# Minibinder substitutions against a Planctomycetota acyl carrier protein

Target, acyl carrier protein from Planctomycetota: MEATRVSDENLEEGVIAIVSDQLNVPVEEITKESSFIDDLKADSLDLVELVMEFEDRFEVTIPDEDYEKIKTVGDAISYIKEKSGNA

Starting design, a 92-residue minibinder: SREERELLRLIEERAREMEEYIEYLRRNYLTPREYRRVRRAHGRLVNRLTRIVRERGGRSFEEKREHIIETFDAFGRALYEIFVLPAILAAQ

The two are predicted to dock like this:
Amino acid sequence: MEATRVSDENLEEGVIAIVSDQLNVPVEEITKESSFIDDLKADSLDLVELVMEFEDRFEVTIPDEDYEKIKTVGDAISYIKEKSGNA
Amino acid sequence: SREERELLRLIEERAREMEEYIEYLRRNYLTPREYRRVRRAHGRLVNRLTRIVRERGGRSFEEKREHIIETFDAFGRALYEIFVLPAILAAQ
């Protein structure tokens, strides 16, 4: 089943790869429970850049007021799934 | 198209305003390394927004316009929170 949109596994791998590359953290150290701020040590600028990469990669829009909803890698995955229709 | 040109002008205008803010931060709050980081991030932001303007399908003109405004606002807020607010609080 090669869907015209990102599959769940590809979505999760894509999010983790973006986080790994932007924050310089090995993919093996990233889980869905990883907090961007507390565990991965992102600051506010890192978060803006991560959101932009998510928007670009997955063709979604993440309004500024929704940034507070995206605190862990799992949060990001869930948000993108909901907005992209990959539920 | 006329809509694309209008969105590109909006990006140019907001980027110019942000460059002025970044220069203010350079003089008052940023180390040279922090300045380079901020400049690089701003450049990436502008490039990404420019690509979004040229996307066919998906977002409407209003959605793109709103996204541009919100992205610059979020970026500026992040810079304030990282570099300005702590200095103000420390000064008491």
């Amino acid at each position: 089943m090669e869907a015209t949109r990102v599959s769940d596994e590809n979505l999760e791998e894509g999010v983790i790869a973006i986080v790994s590359d932007q924050l310089n953290v090995p993919v093996e150290e990233i889980t869905k429970e990883s907090s961007f701020i507390d565990d991965l040590k992102a600051d506010s600028l890192d978060l803006v850049e991560l959101v932009m990469e998510f928007e670009d990669r997955f063709e979604v829009t993440i309004p500024d007021e929704d940034y507070e909803k995206i605190k862990t890698v799992g949060d990001a995955i869930s948000y993108i799934k909901e907005k992209s229709g990959n539920a | 198209s006329r809509e694309e040109r209008e969105l590109l002008r909006l990006i140019e205008e907001r980027a110019r305003e942000m460059e002025e803010y970044i220069e203010y931060l350079r003089r008052n709050y940023l180390t040279p390394r922090e300045y380079r980081r901020v400049r690089r991030a701003h450049g990436r932001l502008v490039n990404r927004l420019t690509r979004i303007v040229r996307e066919r399908g998906g977002r409407s003109f209003e959605e793109k316009r709103e996204h541009i405004i919100e992205t610059f606002d979020a970026f500026g807020r992040a810079l304030y929170e990282i570099f300005v607010l702590p200095a103000i609080l420390a000064a008491q």

The site was a largely helical, acidic face of the target, where Asp43, Asp46, Glu49, Glu55, Asp56 and Asp64 lay among the less polar Leu45, Met52 and Tyr67. The binder met it mainly through its second and third helices. All structures and binding outcomes here were predicted by computation, and none came from an assay.

Each design was built on and compared with the working design, meaning the best so far, which at first was the starting sequence. Substitutions always refer to the binder.

## R37G/F75R

Arg37 in helix 2 formed salt bridges with target Asp43 and Asp46, and both it and Phe75 in helix 3 lay against target Leu45. Given R37G/F75R, the model expected greatly diminished binding. The variant could not be placed reliably. Losing the salt bridges and putting a charge beside a leucine could each have contributed.

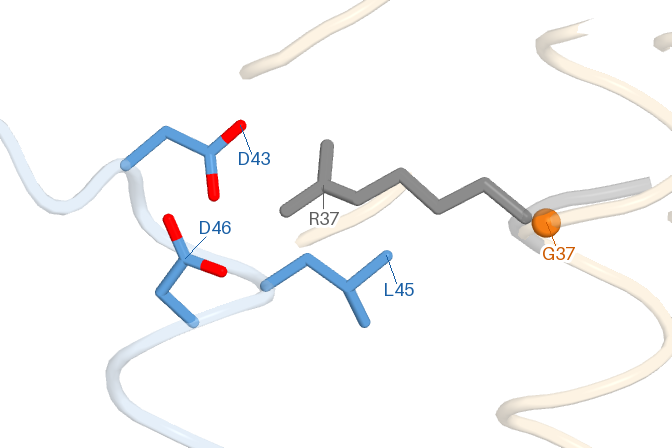
R37G overlaid on the earlier pose, with the old side chain gray, the new residue orange and target Asp43, Leu45 and Asp46 blue. These views use one predicted model apiece and draw its polar contacts as dashes; the text counts only contacts that most of the models share.

## I82W

Ile82 in helix 3 rested on target Asp43, Ser44 and Leu45. The I82W variant was predicted to engage the target far less strongly than the working design did. No dependable arrangement emerged, perhaps because the indole ring was too large for the space that isoleucine had filled.

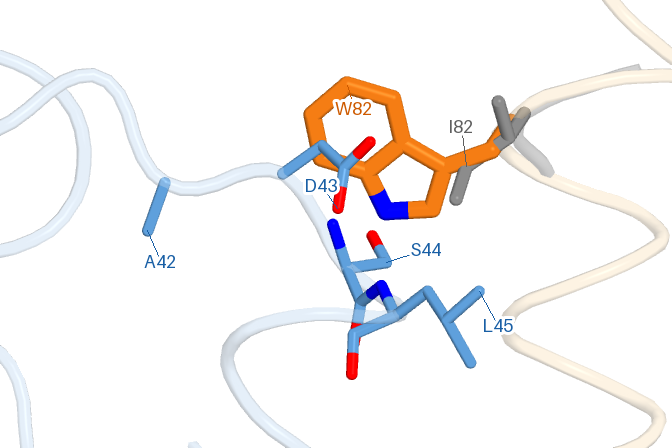
I82W overlaid on the earlier pose, with target Ala42, Asp43, Ser44 and Leu45.

## E70L

Glu70 in helix 3 leaned against target Pro63. Predicted binding after E70L remained comparable, and the substitution was not kept. Leucine only grazed target Asp64, while binder Arg44 gained a hydrogen bond to target Gln22. A hydrophobic side chain apparently found little to cover here.

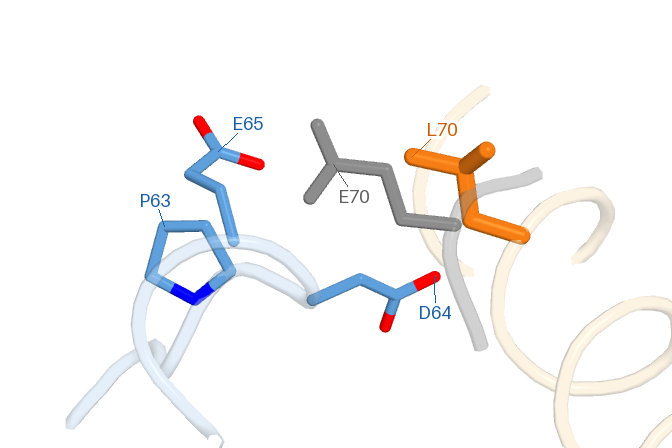
E70L with target Pro63, Asp64 and Glu65.

## R44M/H67R

Arg44 in helix 2 made slight contact with target Glu49, as did His67 in helix 3 with target Glu55 and Thr61. The R44M/H67R variant probably bound worse, according to the model. Its placement was uncertain, and such light original contacts did not explain the loss.

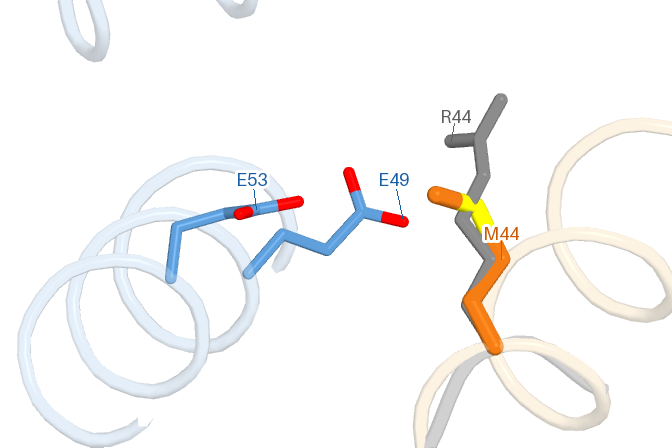
R44M overlaid on the earlier pose, with target Glu49 and Glu53.

## L45N

The binder's Leu45, in helix 2, sat against target Met52. Given L45N, the model expected diminished binding. It offered no trustworthy complex, but a polar amide was presumably a poor replacement for leucine against the nonpolar methionine.

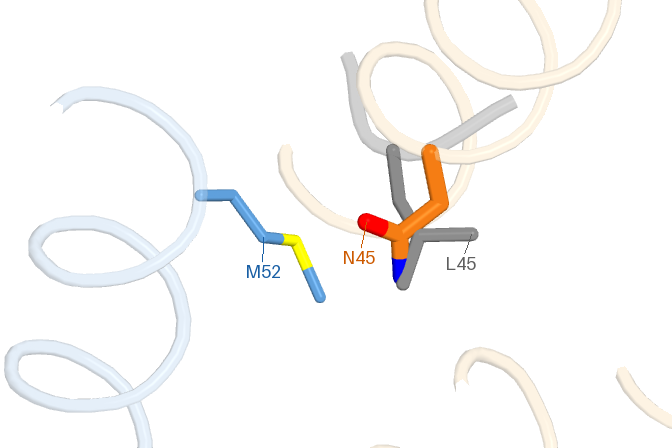
L45N with target Met52.

## R44H/R59N

Arg44 brushed target Glu49, and Arg59, in the loop before helix 3, hydrogen-bonded to target Thr61. In the prediction, R44H/R59N engaged the target less strongly than the working design did. The new contacts could not be assigned. Asparagine may have been too short to reach the threonine, although this design did not separate the two changes.

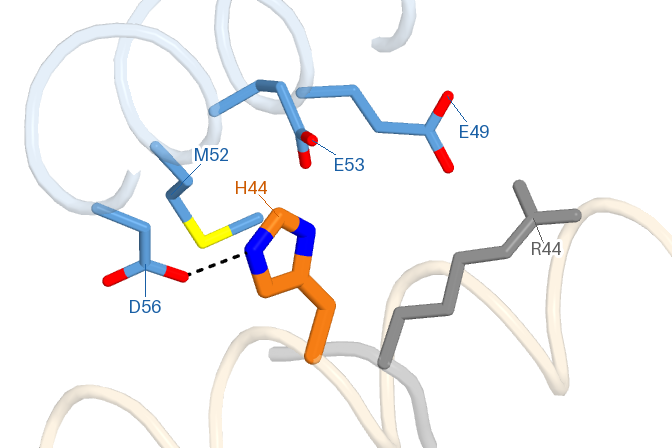
R44H with target Glu49, Met52, Glu53 and Asp56.

## E70S

This substitution replaced Glu70, still lying against target Pro63, with serine. Computed binding after E70S improved, and the variant became the working design. Ser70 hydrogen-bonded to the backbone of target Asp64. Since leucine had also removed the negative charge without benefit, the short polar contact seemed the likelier source of the gain.

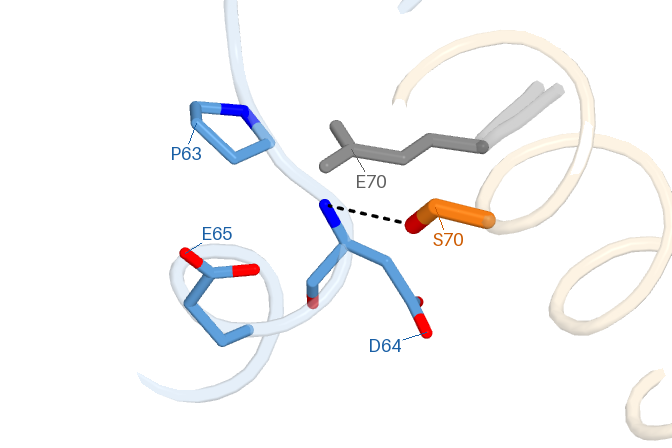
E70S with target Pro63, Asp64 and Glu65.

## A41M

Ala41 in helix 2 touched target Leu45. By the model's estimate, the A41M variant probably bound worse. No clear binding mode was found. The long, flexible methionine may have been awkward to accommodate where the two helices came close.

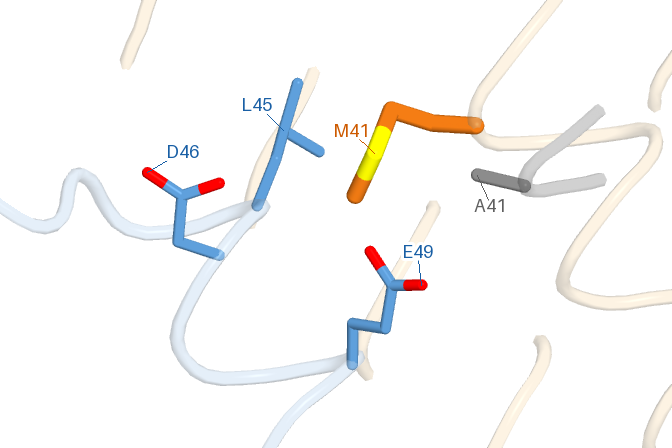
A41M with target Leu45, Asp46 and Glu49.

## L45S/A78Y

Binder Leu45 covered target Met52, and Ala78 in helix 3 sat against target Ser44. Given L45S/A78Y, the model expected sharply diminished binding. The resulting geometry was unreliable. Serine, like asparagine before it, probably gave up hydrophobic contact, while tyrosine may have crowded a gap suited to alanine.

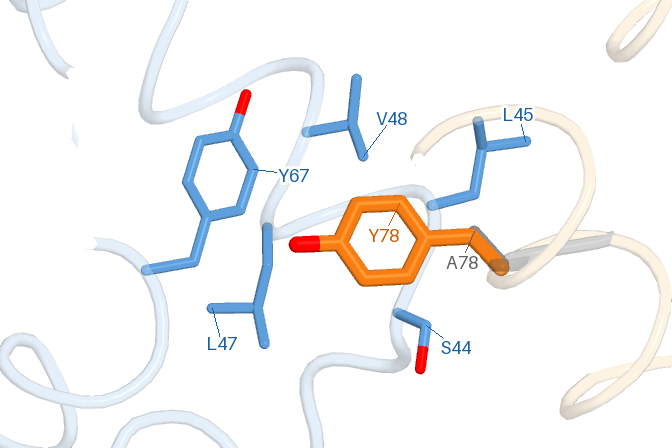
A78Y overlaid on the earlier pose, with target Ser44, Leu45, Leu47, Val48 and Tyr67.

## R37M/A74G

Arg37 paired with target Asp43 and Asp46 and touched target Leu45, while Ala74 in helix 3 met target Asp64 and Tyr67. The modelled R37M/A74G variant engaged the target much less strongly than the working design did. It had no well-defined position. Methionine could not supply salt bridges, and glycine removed a contacting methyl group and may have loosened the helix, so either could have been responsible.

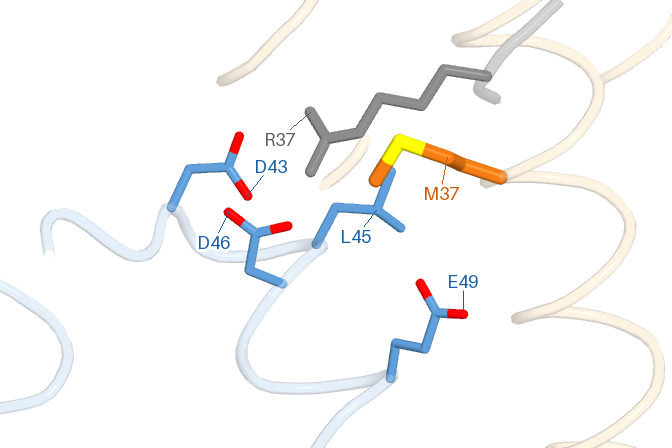
R37M with target Asp43, Leu45, Asp46 and Glu49.

## R48H

Arg48 in helix 2 lay across target Met52, Glu55 and Asp56, forming a salt bridge with the glutamate. Predicted binding after R48H improved greatly, and the substitution joined E70S in the working design.

His48 touched the same three residues and hydrogen-bonded to both acids. Binder Ala41 also gained contact with target Glu49, and binder His67 a hydrogen bond to target Glu55. The compact ring may have let the helices seat more closely, outweighing the lost salt bridge.

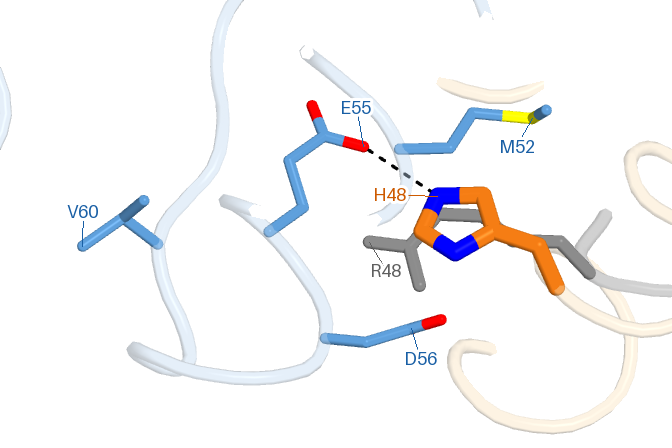
R48H with target Met52, Glu55, Asp56 and Val60.

## H48Y

His48 rested on target Met52 and hydrogen-bonded to target Glu55 and Asp56. The H48Y variant probably bound far worse, as computed, so histidine stayed. Tyrosine still touched all three but lost the hydrogen bond to Asp56. This suggested that histidine's size and two ring nitrogens mattered more than aromatic character alone.

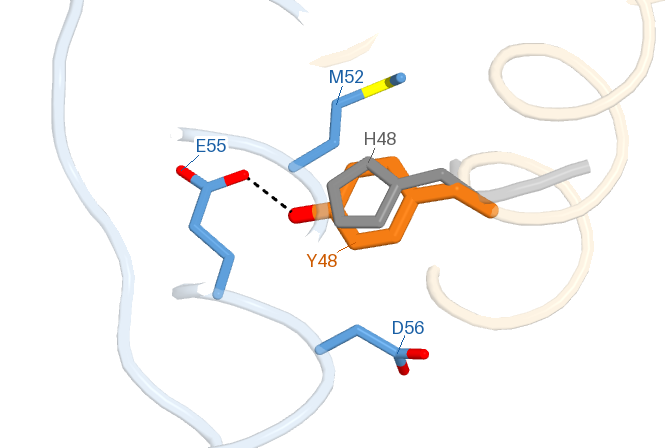
H48Y with target Met52, Glu55 and Asp56.

## A41L

Ala41 now contacted target Leu45 and Glu49. Given A41L, the model expected essentially unaltered binding, and alanine was retained. Leucine kept both contacts, and binder Phe83 reached target Leu45. Size alone therefore seemed not to explain the methionine result; side-chain shape or the intervening R48H may have made the difference.

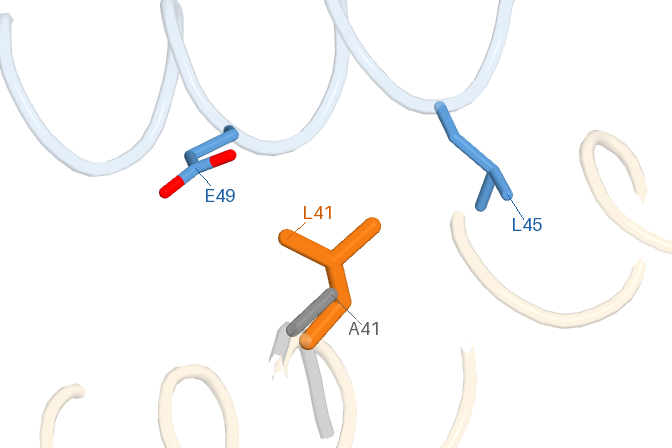
A41L with target Leu45 and Glu49.

## R37D/S70H

Arg37 bridged target Asp43 and Asp46, and Ser70 hydrogen-bonded to both the backbone and side chain of target Asp64. The R37D/S70H variant was computed to engage the target far less strongly than the working design did. No convincing complex resulted. Aspartate would probably have repelled the two target acids, and histidine may not have fitted in serine's place.

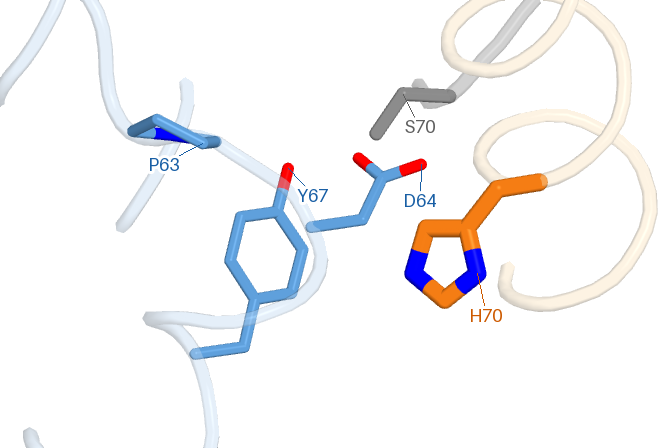
S70H with target Pro63, Asp64 and Tyr67.

## D73R/I82V

Asp73 in helix 3 sat near the like charge of target Asp64, and Ile82 touched target Asp43, Ser44 and Leu45. Modelled binding after D73R/I82V improved, and both substitutions entered the working design.

Arg73 formed a salt bridge with target Asp64. Val82 kept only target Asp43 and Ser44, while binder Glu81 gained packing against that serine. Turning repulsion into attraction was a plausible reason for the gain, but neither substitution was tested alone.

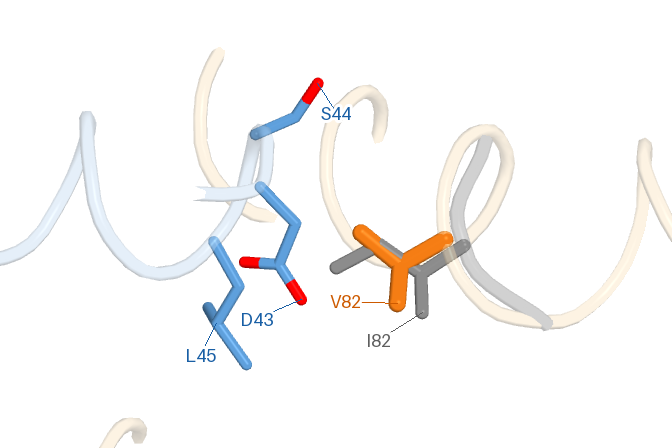
I82V with target Asp43, Ser44 and Leu45.

## R77K

Arg77 in helix 3 also formed a salt bridge with target Asp64. The R77K variant probably bound about equally in the model and was not adopted. Lysine made no lasting contact, and binder His48 lost its packing against target Asp56. Binder Arg73 may have made a second partner for Asp64 dispensable.

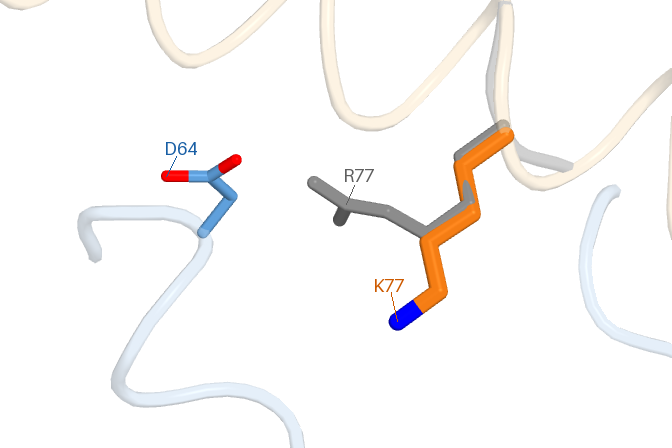
R77K with target Asp64.

## R44K/L79K

Arg44 by now formed a salt bridge with target Glu49, and Leu79 in helix 3 lay against target Leu45. Given R44K/L79K, the model expected severely diminished binding.

Lys79 took over the pairing with target Glu49. Lys44 instead touched target Val48 and Met52, formed a salt bridge with target Glu55 and hydrogen-bonded to target Tyr67, while binder Ala41 lost target Leu45. These changes suggested a shifted binder whose new polar contacts did not repay the lost hydrophobic packing.

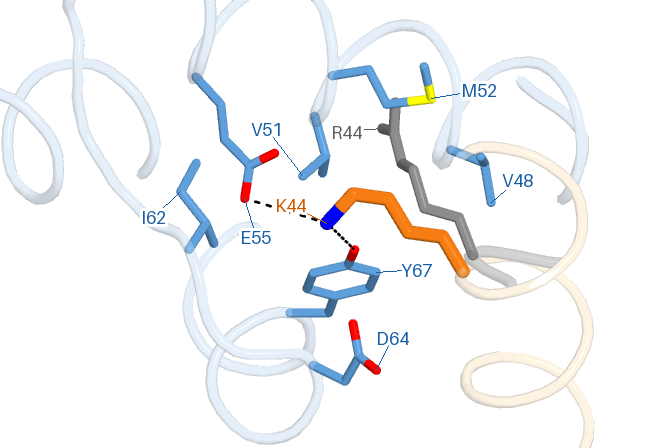
R44K with the old binder overlaid on the new pose, showing target Val48, Met52, Glu55 and Tyr67 among others.

## T50I

Thr50 in helix 2 had no persistent contact with the target. The T50I variant was predicted to engage it about as strongly as the working design did, and was not kept. Isoleucine likewise found no partner, which probably explained the tolerance, although binder Arg44 gained a salt bridge with target Glu53.

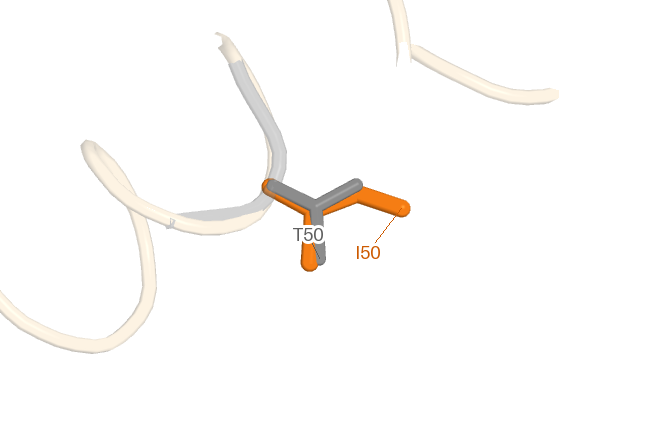
T50I, with no target residue near enough to be drawn.

## R44H

Here Arg44, paired with target Glu49, was replaced on its own. Predicted binding after R44H remained comparable, so arginine stayed. His44 hydrogen-bonded to target Glu49 and Glu53 and lay against both and target Met52, while binder Arg56 gained a hydrogen bond to the backbone of target Val60. These contacts may have offset the lost salt bridge. The result pointed toward R59N in the earlier R44H/R59N loss, although the background had since changed.

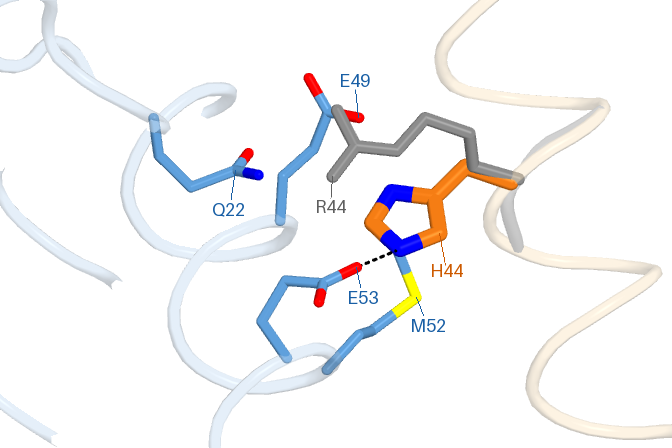
R44H with target Gln22, Glu49, Met52 and Glu53.

## R48H/E70S/D73R/I82V and what the target wanted

The best design overall, predicted to bind far better than the start, was: SREERELLRLIEERAREMEEYIEYLRRNYLTPREYRRVRRAHGRLVNHLTRIVRERGGRSFEEKREHIISTFRAFGRALYEVFVLPAILAAQ

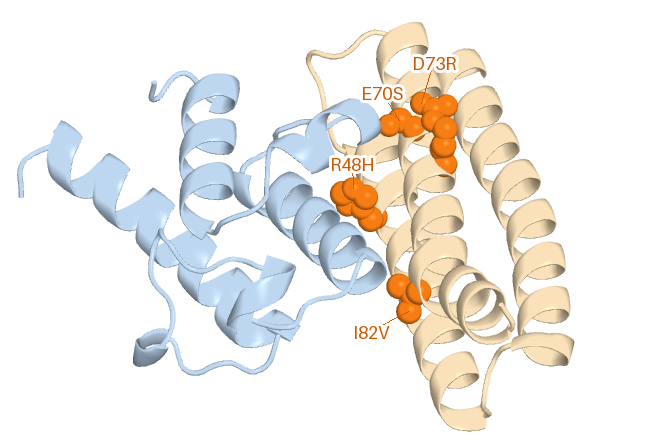
The whole final complex, with the target pale blue, the binder pale orange and the side chains that differ from the start as orange spheres.

The predictions favored nonpolar cover for the target's hydrophobic residues. Binder Leu45 met target Met52, binder Ala41, Phe75, Ala78 and Leu79 surrounded target Leu45, and binder Ala74 met target Tyr67. Position 82 suited a modest branched side chain, valine or isoleucine.

Around that patch, they favored polar side chains that fitted the target's acids. The clearest cases were histidine at 48, bonding to target Glu55 and Asp56, and serine at 70, bonding to target Asp64. Arginine at 37, facing target Asp43 and Asp46, and at 73, facing target Asp64, also appeared useful, though that evidence came from paired substitutions. Positions 44, 50 and 77 each tolerated a single change, and 41 accepted leucine.

The predictions disfavored a polar residue at binder position 45, methionine at 41, tyrosine at 48 and tryptophan at 82. With less certainty, they also argued against removing the positive charge at 37, introducing one at 75 or 79, placing glycine at 74, or putting a ring at 70 or 78.